# Antibody recognition of a bacterial Cas1 surface

Cas1 is a bacterial CRISPR-associated endonuclease that helps insert fragments of foreign DNA into CRISPR arrays. The site studied here comprised a helix, nearby strands and adjoining loops.

Target sequence: MQLIDPKKFGLSSRTIIGKLSQNHFVIIKDRKSRIIMKDGNQILEQINLLHDNKQNIVISLATNAPVCSKATAFLMERGIDILSLEKH

Starting antibody Fv: VH: EVQLVQSGAEVKKPGESLKISCKGSGYTFTDSLVGWVRQMPGKGLEWMGVIVPATSKTRYSPSFQGQVTISADKSISTAYLQWSSLKASDTAMYYCARLSPQLLKLKLSPDDEVWGKGTTVTVSS VL: QSVLTQPPSASGTPGQRVTISCSGSSSNIGGGFVYWYQQLPGTAPKLFIYRDNERPSGVPDRFSGSKSGTSASLAISGLRSEDEADYYCAASKSLFSPWVFGTGTKVTVL

Computed backbone of the complex, before any changes:
């Protein structure tokens, strides 16, 4: 997975963006704390900024954190799939 | 083990109502989606729609919008497909499928997409 | 929405390579992900390829997927008698987005 410079898309330097393929990008949340609705709203905002600068791509959330059911539904209903971030 | 158990075969007449079920087990029902797929005798697979059980939000194929109702009862981990008035052309096999988030690289397991065995619906006079 | 176009049939002898095409548009294959399903007679479909070219665990590596533009392909190398089945491509942008299935291809092992 190739990491992408978030500043090129108007995103904070602390935002971690990965490229999985030509048309598939991920916002990476590598943390122990549970992703709640506040995080879900922030993630959606980050995805919208990335989409403003890239056409014809799919953007997913990649995380090793638990995601609460409400945030899961919120993201999935907006076409944002949640991928498990695994380390070898 | 993740399983989807579908209700038994149905033999109906045109104009009758019907509600078939798809019960999930072995996973947290509200963390996944349930999709419905029709297969007419000797024909291919057709996507009918999908539901988010946590919120009951649905999305239908244009071909099925207004023709069927997809619903869920999260308290008993069950999704439903319902007709208010069956037609002979509704004769088909109906599958439900559990759709869960894809794993990042190398780790989509058999438990990440699971299908029921199907419910045969026969509608004839 | 449109249906994805597949050849109605394909055949080969044991050990041969068989390919199945799947033709769509920018609104499905070109803008989303391709999936492949195997359906053995009398059974539910089983996922064989996801996100264009990935295999779930337990699917033999002689099955491979590829995508170029608005078209996709499934290849079966080292064809075996147990590969005789119907194969469907599908496309979607996400789990909750609209899905479209292909017309299906019956693979026969001679």
């Amino acid at each position: 997975m190739q990491l992408i410079d978030p500043k090129k898309f108007g995103l904070s330097s602390r935002t971690i963006i990965g490229k999985l393929s030509q048309n598939h990008f991920v916002i990476i949340k590598d943390r122990k704390s549970r992703i709640i609705m506040k995080d879900g709203n922030q993630i959606l905002e980050q995805i919208n900024l990335l989409h403003d600068n890239k056409q014809n791509i799919v953007i997913s959330l990649a995380t090793n954190a638990p995601v609460c059911s409400k945030a899961t539904a919120f993201l999935m209903e907006r076409g944002i799939d949640i991928l498990s971030l695994e380390k070898h | 083990e993740v399983q989807l158990v579908q209700s038994g075969a149905e033999v109906k007449k045109p104009g009758e109502s019907l509600k078939i079920s798809c019960k999930g087990s072995g996973y947290t029902f509200t963390d996944s989606l349930v999709g419905w797929v029709r297969q007419m005798p000797g024909k291919g697979l057709e996507w009918m729609g999908v539901i988010v059980p946590a919120t009951s939000k649905t999305r239908y194929s244009p071909s099925f919008q207004g023709q069927v109702t997809i619903s869920a009862d999260k308290s008993i981990s069950t999704a439903y497909l319902q007709w208010s008035s069956l037609k002979a052309s509704d004769t088909a096999m109906y599958y439900c499928a559990r759709l869960s988030p894809q794993l990042l690289k190398l780790k989509l397991s058999p438990d990440d997409e699971v299908w029921g065995k199907g419910t045969t619906v026969t509608v004839s006079s | 929405q449109s249906v994805l176009t597949q050849p109605p049939s394909a055949s080969g002898t044991p050990g041969q390579r068989v390919t199945i095409s799947c033709s769509g548009s920018s609104s499905n294959i070109g803008g989303g992900f391709v999936y492949w399903y195997q359906q053995l007679p009398g059974t539910a479909p089983k996922l064989f390829i996801y996100r264009d070219n990935e295999r779930p665990s337990g699917v033999p590596d002689r099955f491979s997927g590829s995508k170029s533009g608005t078209s996709a392909s499934l290849a079966i190398s080292g064809l075996r008698s147990e590969d005789e089945a119907d194969y469907y491509c599908a496309a979607s942008k996400s789990l909750f987005s609209p899905w479209v299935f292909g017309t299906g291809t019956k693979v026969t092992v001679l």

Numbering is sequential along each chain, and antibody residues are marked VH or VL. In the starting complex, VH CDR-H2 lay against the Cas1 helix at Ala73 and Glu77, CDR-H3 covered the strand around Cas1 Leu83, and the VL loops reached Cas1 Asn23, His24, Gly79 and Asp81. All structures and outcomes were computed predictions, not laboratory measurements. Each mutant was built on the current lead, initially the starting Fv.

## VH Thr55Lys and VL Phe96Ile

Following these substitutions, the Fv was predicted to bind far more weakly. VH Thr55 had hydrogen-bonded to Cas1 Glu77, against which VL Phe96 also packed. The mutant could not be placed reliably, so the share of each change remained unknown.

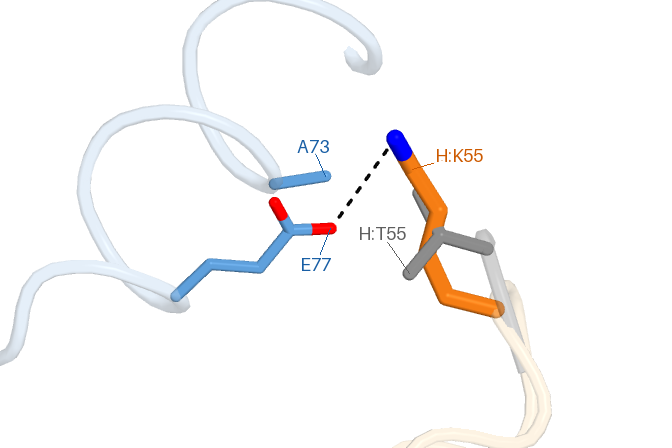
VH Thr55Lys near Cas1 Ala73 and Glu77, with the old side chain gray, the new one orange and target residues blue. Dashes in these pictures mark polar contacts in a single prediction; some don't hold up in repeat predictions, and the text doesn't count them.

## VH Val52Lys and VH Gln102Val

According to the model, this pair likely diminished binding severely. VH Val52 had packed on Cas1 Ala73 and Glu77, while VH Gln102 only grazed the strand. No dependable pose emerged. Burying lysine's charge against the helix may have been costly, but it was not tested alone.

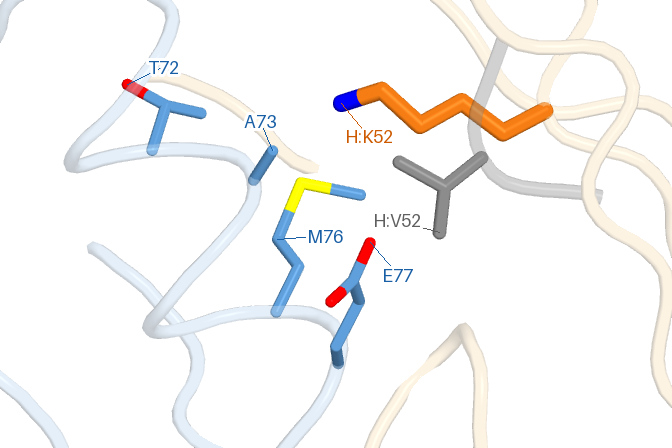
VH Val52Lys beside Cas1 Thr72, Ala73, Met76 and Glu77.

## VH Ala54Phe and VL Gly30Glu

This mutant was predicted to outbind the current lead and replaced it. Both original residues had made only marginal contact. VH Phe54 now spread over Cas1 Ser69, Lys70 and Ala73, and the VL Glu30 backbone hydrogen-bonded to Cas1 Asn23. Together these gains apparently outweighed the loss of VH Pro101 packing on Cas1 Ile82 and of the backbone bond between VH Leu104 and Cas1 Ser84.

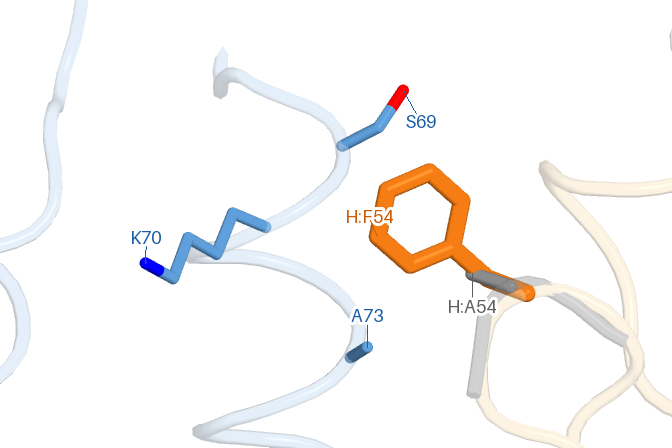
VH Ala54Phe with Cas1 Ser69, Lys70 and Ala73.

## VH Phe54Leu

For this mutant, binding was expected to be on par with the current lead's, and phenylalanine stayed. Leucine packed on Cas1 Ser69 but no longer on Lys70 or Ala73, suggesting that the ring's wider coverage added little.

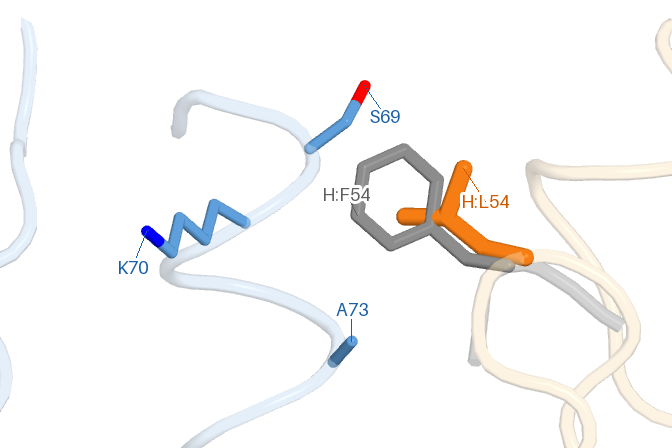
VH Phe54Leu against Cas1 Ser69, Lys70 and Ala73.

## VH Asp31Ile

The Fv bearing VH Asp31Ile engaged Cas1 about as tightly as the current lead in the prediction. Isoleucine packed on Cas1 Ser69, which aspartate by then only brushed, and VH Leu104 regained its backbone bond to Cas1 Ser84. A small polar serine probably offered little hydrophobic reward, and the substitution was not kept.

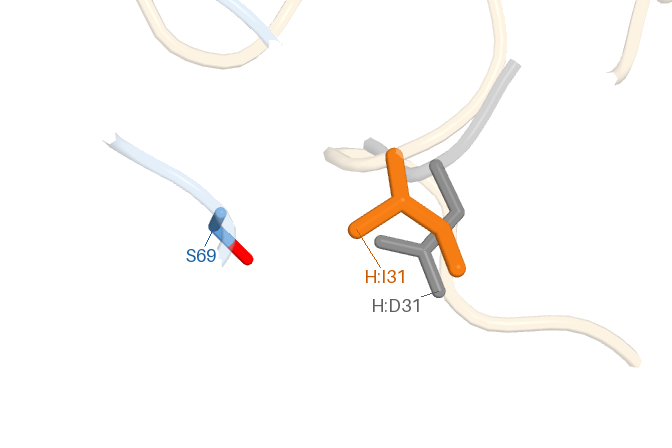
VH Asp31Ile next to Cas1 Ser69.

## VH Val52Met

Following VH Val52Met, predicted binding strengthened, and the mutant became the current lead. Valine had been packing only on Cas1 Ala73, whereas the longer, flexible methionine also reached Met76 and Glu77.

Around it, VH Lys57 formed a salt bridge with Cas1 Glu77, VH Arg59 hydrogen-bonded to that residue's backbone, and VL Phe96 gained packing on Cas1 Met76. Although VH Thr55 stopped packing on Cas1 Glu77, the loop seemed better seated on the helix.

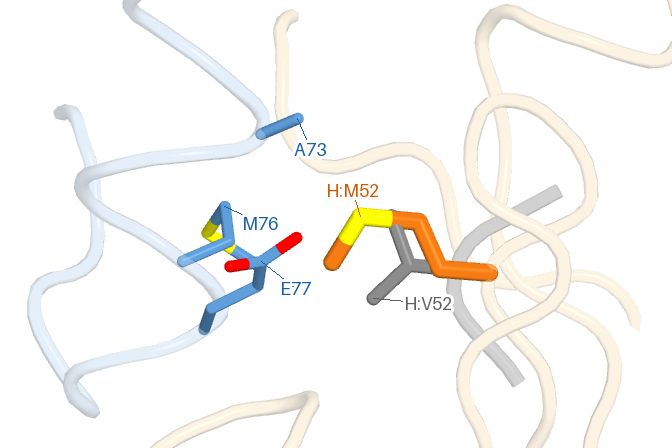
VH Val52Met facing Cas1 Ala73, Met76 and Glu77.

## VL Ser94Gly

The model indicated that VL Ser94Gly likely diminished binding, and it was discarded. Serine had packed on Cas1 Gly79; glycine merely skimmed Cas1 Asp81, and VH Phe54 lost its hold on Cas1 Ala73. Removing the side chain may have left a gap and loosened CDR-L3.

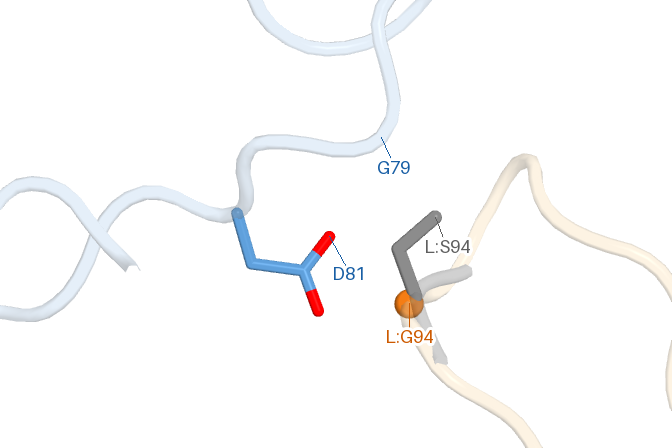
VL Ser94Gly near Cas1 Gly79 and Asp81.

## VL Phe96Gln and VL Ser97Tyr

This mutant fell far below the current lead in predicted binding. VL Phe96 had covered Cas1 Met76 and Glu77, while VL Ser97 scarcely reached Cas1 Gly79. The new pose was too uncertain to interpret; lost aromatic packing and crowding by tyrosine were both possible causes.

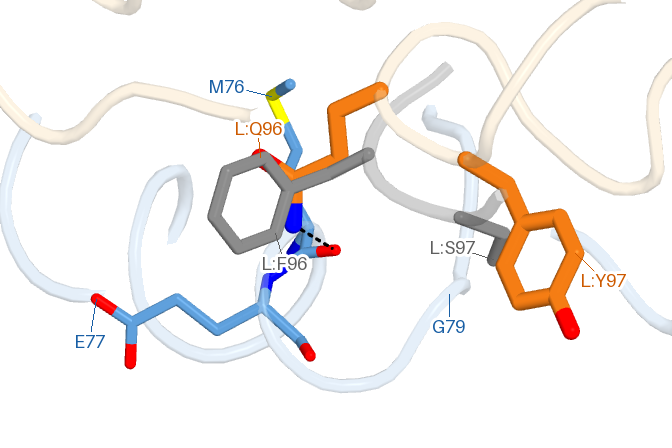
VL Phe96Gln and Ser97Tyr with Cas1 Met76, Glu77 and Gly79.

## VL Glu30Tyr

For VL Glu30Tyr, expected binding was level with the current lead's, so glutamate remained. Both residues packed on Cas1 Asn56 and bonded to Cas1 Asn23 through their backbone, which suggested that the negative charge was dispensable.

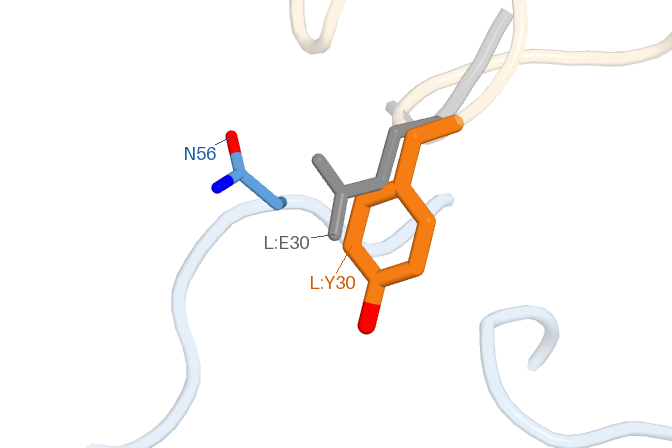
VL Glu30Tyr alongside Cas1 Asn56.

## VL Gly32Arg and VL Ser94His

The Fv bearing this pair was modelled as engaging Cas1 far less tightly than the current lead. VL His94 still packed on Cas1 Gly79, but VL Arg32 lost glycine's backbone bond to Cas1 Asn23 and found no stable replacement. The loop may have needed glycine's compactness or backbone freedom, although histidine could also have contributed.

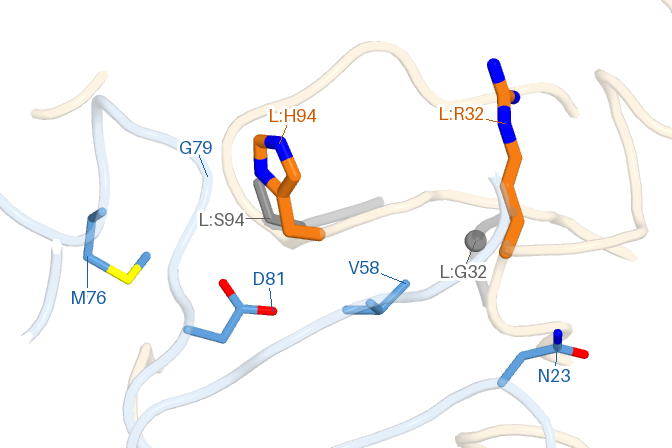
VL Ser94His and Gly32Arg with Cas1 Asn23, Val58, Met76, Gly79 and Asp81.

## VH Met52Leu and VL Lys93Arg

After these substitutions, predicted binding weakened, and neither was retained. VH Leu52 packed on Cas1 Ala73 and Glu77 but missed Met76, while VH Thr55 resumed packing on Cas1 Glu77. VL residue 93 made only glancing contact as either lysine or arginine. Leucine's shorter reach was thus a plausible, though unisolated, cause.

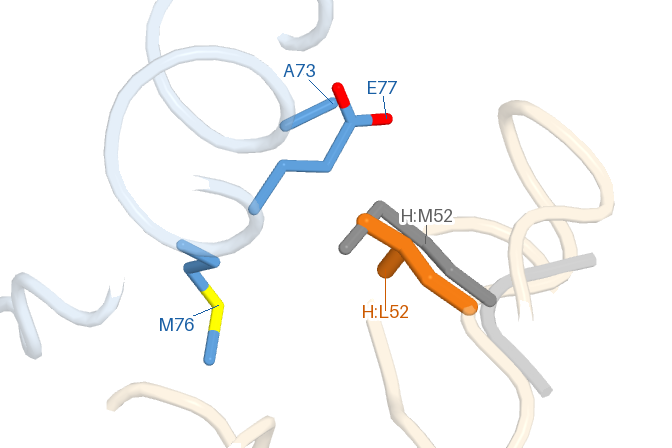
VH Met52Leu opposite Cas1 Ala73, Met76 and Glu77.

## VL Phe33Leu

In the model, VL Phe33Leu likely enhanced binding, and it entered the current lead. Leucine preserved the packing on Cas1 His24 and Val58, and framework residue VL Lys67 gained a hydrogen bond to Cas1 Asn23. The smaller side chain perhaps let VL settle more comfortably, even as VH Met52 lost packing on Cas1 Glu77 and VH Phe54 on Cas1 Lys70 and Ala73.

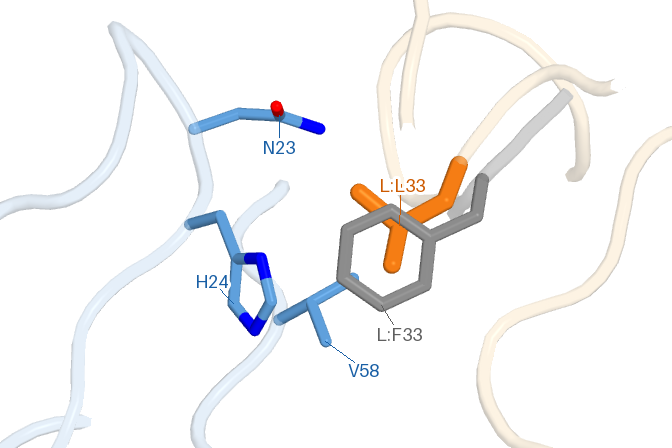
VL Phe33Leu by Cas1 Asn23, His24 and Val58.

## VH Thr55Gly and VL Leu33Tyr

This mutant was predicted to underperform the current lead by a wide margin. VL Tyr33 kept leucine's packing and added hydrogen bonds to Cas1 His24 and Ser60, but VL Leu95 stopped packing on Cas1 Asp81. VH Gly55 gave up threonine's faint contact with the helix. Either tyrosine's bulk or a slackened CDR-H2 could have outweighed the new bonds.

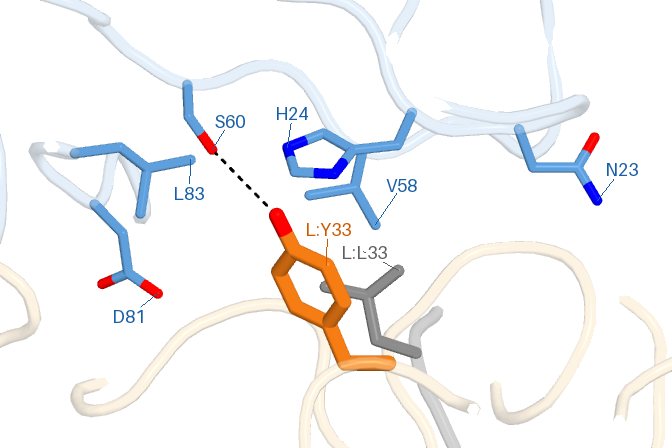
VL Leu33Tyr among Cas1 Asn23, His24, Val58, Ser60, Asp81 and Leu83.

## VL Ser94Ala

For this mutant, binding was expected to equal the current lead's, and serine stayed. Alanine packed on Cas1 Gly79 just as serine had. Taken with the glycine mutant, this implied that a side chain mattered here but the hydroxyl did not.

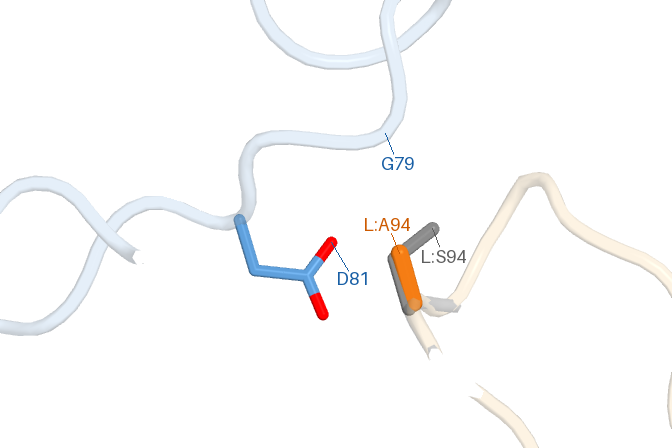
VL Ser94Ala beside Cas1 Gly79 and Asp81.

## VH Met52Phe

The Fv bearing VH Met52Phe was predicted to hold Cas1 about as tightly as the current lead, which was retained. Like methionine, phenylalanine spanned Cas1 Ala73 and Met76, so hydrophobic reach seemed more important than exact shape. New packing by VH Phe54 on Cas1 Ala73 and VH Leu103 on Cas1 Ser84 brought no evident gain.

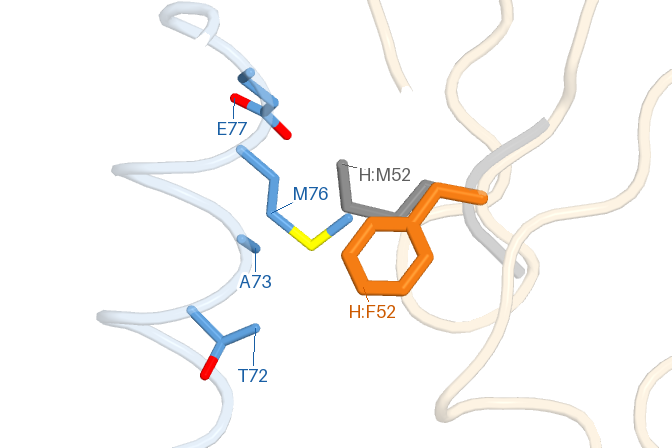
VH Met52Phe against Cas1 Thr72, Ala73, Met76 and Glu77.

## VH Leu104Phe

Following VH Leu104Phe, predicted binding was about as strong as before, and leucine was kept. Leucine had nestled among Cas1 Leu20, Ala62, Leu83 and Ser84, whereas phenylalanine packed only on Leu83. The contacts did not explain why this cost so little.

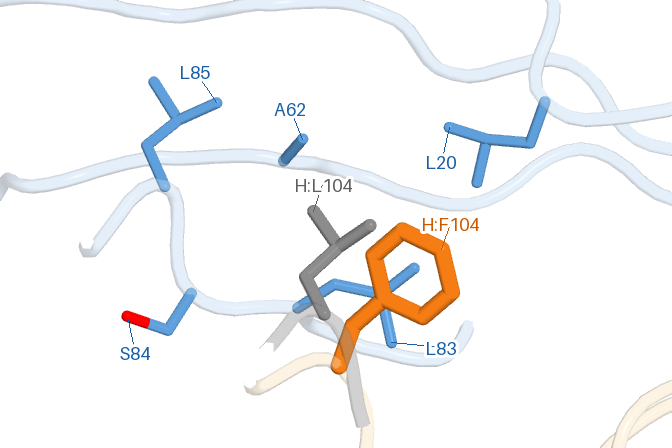
VH Leu104Phe with Cas1 Leu20, Ala62, Leu83, Ser84 and Leu85.

## VH Phe54Leu in a later background

By the model's account, this substitution again likely had no effect on binding, and it was not adopted. VH Phe54 now packed only on Cas1 Ser69, a contact that leucine reproduced.

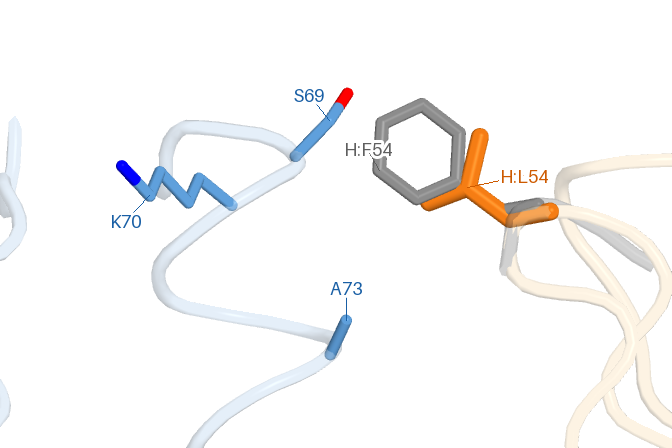
VH Phe54Leu near Cas1 Ser69, Lys70 and Ala73.

## VL Phe96His

The Fv with VL Phe96His trailed the current lead in predicted binding and was set aside. Histidine made only fleeting contact with Cas1 Met76 and Glu77, where phenylalanine had packed. Renewed VH Phe54 packing on Cas1 Ala73 and a VH Thr55 hydrogen bond to Cas1 Glu77 did not compensate. A large nonpolar ring seemed preferable, consistent with the earlier double mutants carrying isoleucine or glutamine here.

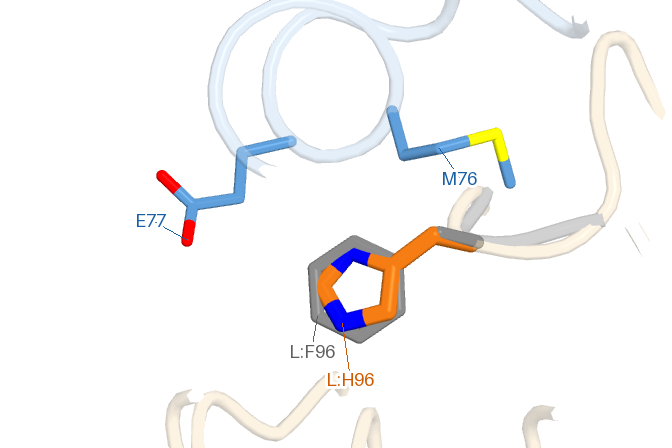
VL Phe96His facing Cas1 Met76 and Glu77.

## The resulting Fv

The best design carried VH Val52Met, VH Ala54Phe, VL Gly30Glu and VL Phe33Leu. It was predicted to bind far better than the starting Fv, with a confidently modelled interface.

Final sequence: VH: EVQLVQSGAEVKKPGESLKISCKGSGYTFTDSLVGWVRQMPGKGLEWMGVIMPFTSKTRYSPSFQGQVTISADKSISTAYLQWSSLKASDTAMYYCARLSPQLLKLKLSPDDEVWGKGTTVTVSS VL: QSVLTQPPSASGTPGQRVTISCSGSSSNIEGGLVYWYQQLPGTAPKLFIYRDNERPSGVPDRFSGSKSGTSASLAISGLRSEDEADYYCAASKSLFSPWVFGTGTKVTVL

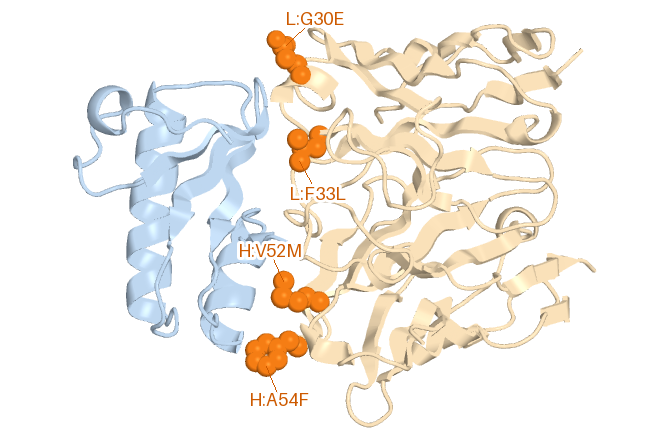
The final complex, with Cas1 pale blue, the Fv pale orange and side chains that differ from the start as orange spheres.

## What Cas1 asks of a binder

The predictions favored a hydrophobic cover over Cas1 Ala73 and Met76: methionine or phenylalanine at VH 52 and phenylalanine at VL 96, accompanied by VH Leu33 and VL Leu95. Beside this patch, VH Lys57 and Arg59 supplied polar partners for Cas1 Glu77. On the strands, leucine or phenylalanine served at VH 104, near Cas1 Leu83.

Along the rest of VL, the predictions favored modest size: leucine at VL 33 against Cas1 His24 and Val58, and serine or alanine at VL 94 against Cas1 Gly79. Backbone bonds ran from VL 30 and Gly32 to Cas1 Asn23, supplemented by VL Lys67, and from VL Leu95 to Cas1 Asp81. VH 31, VH 54 and VL 30 tolerated alternatives.

The clearest substitutions to avoid were glycine at VL 94 and histidine at VL 96. Lysine or leucine at VH 52, replacement of VH Thr55 or VL Gly32, and tyrosine at VL 33 were also suspect, although each was tested only in a double mutant.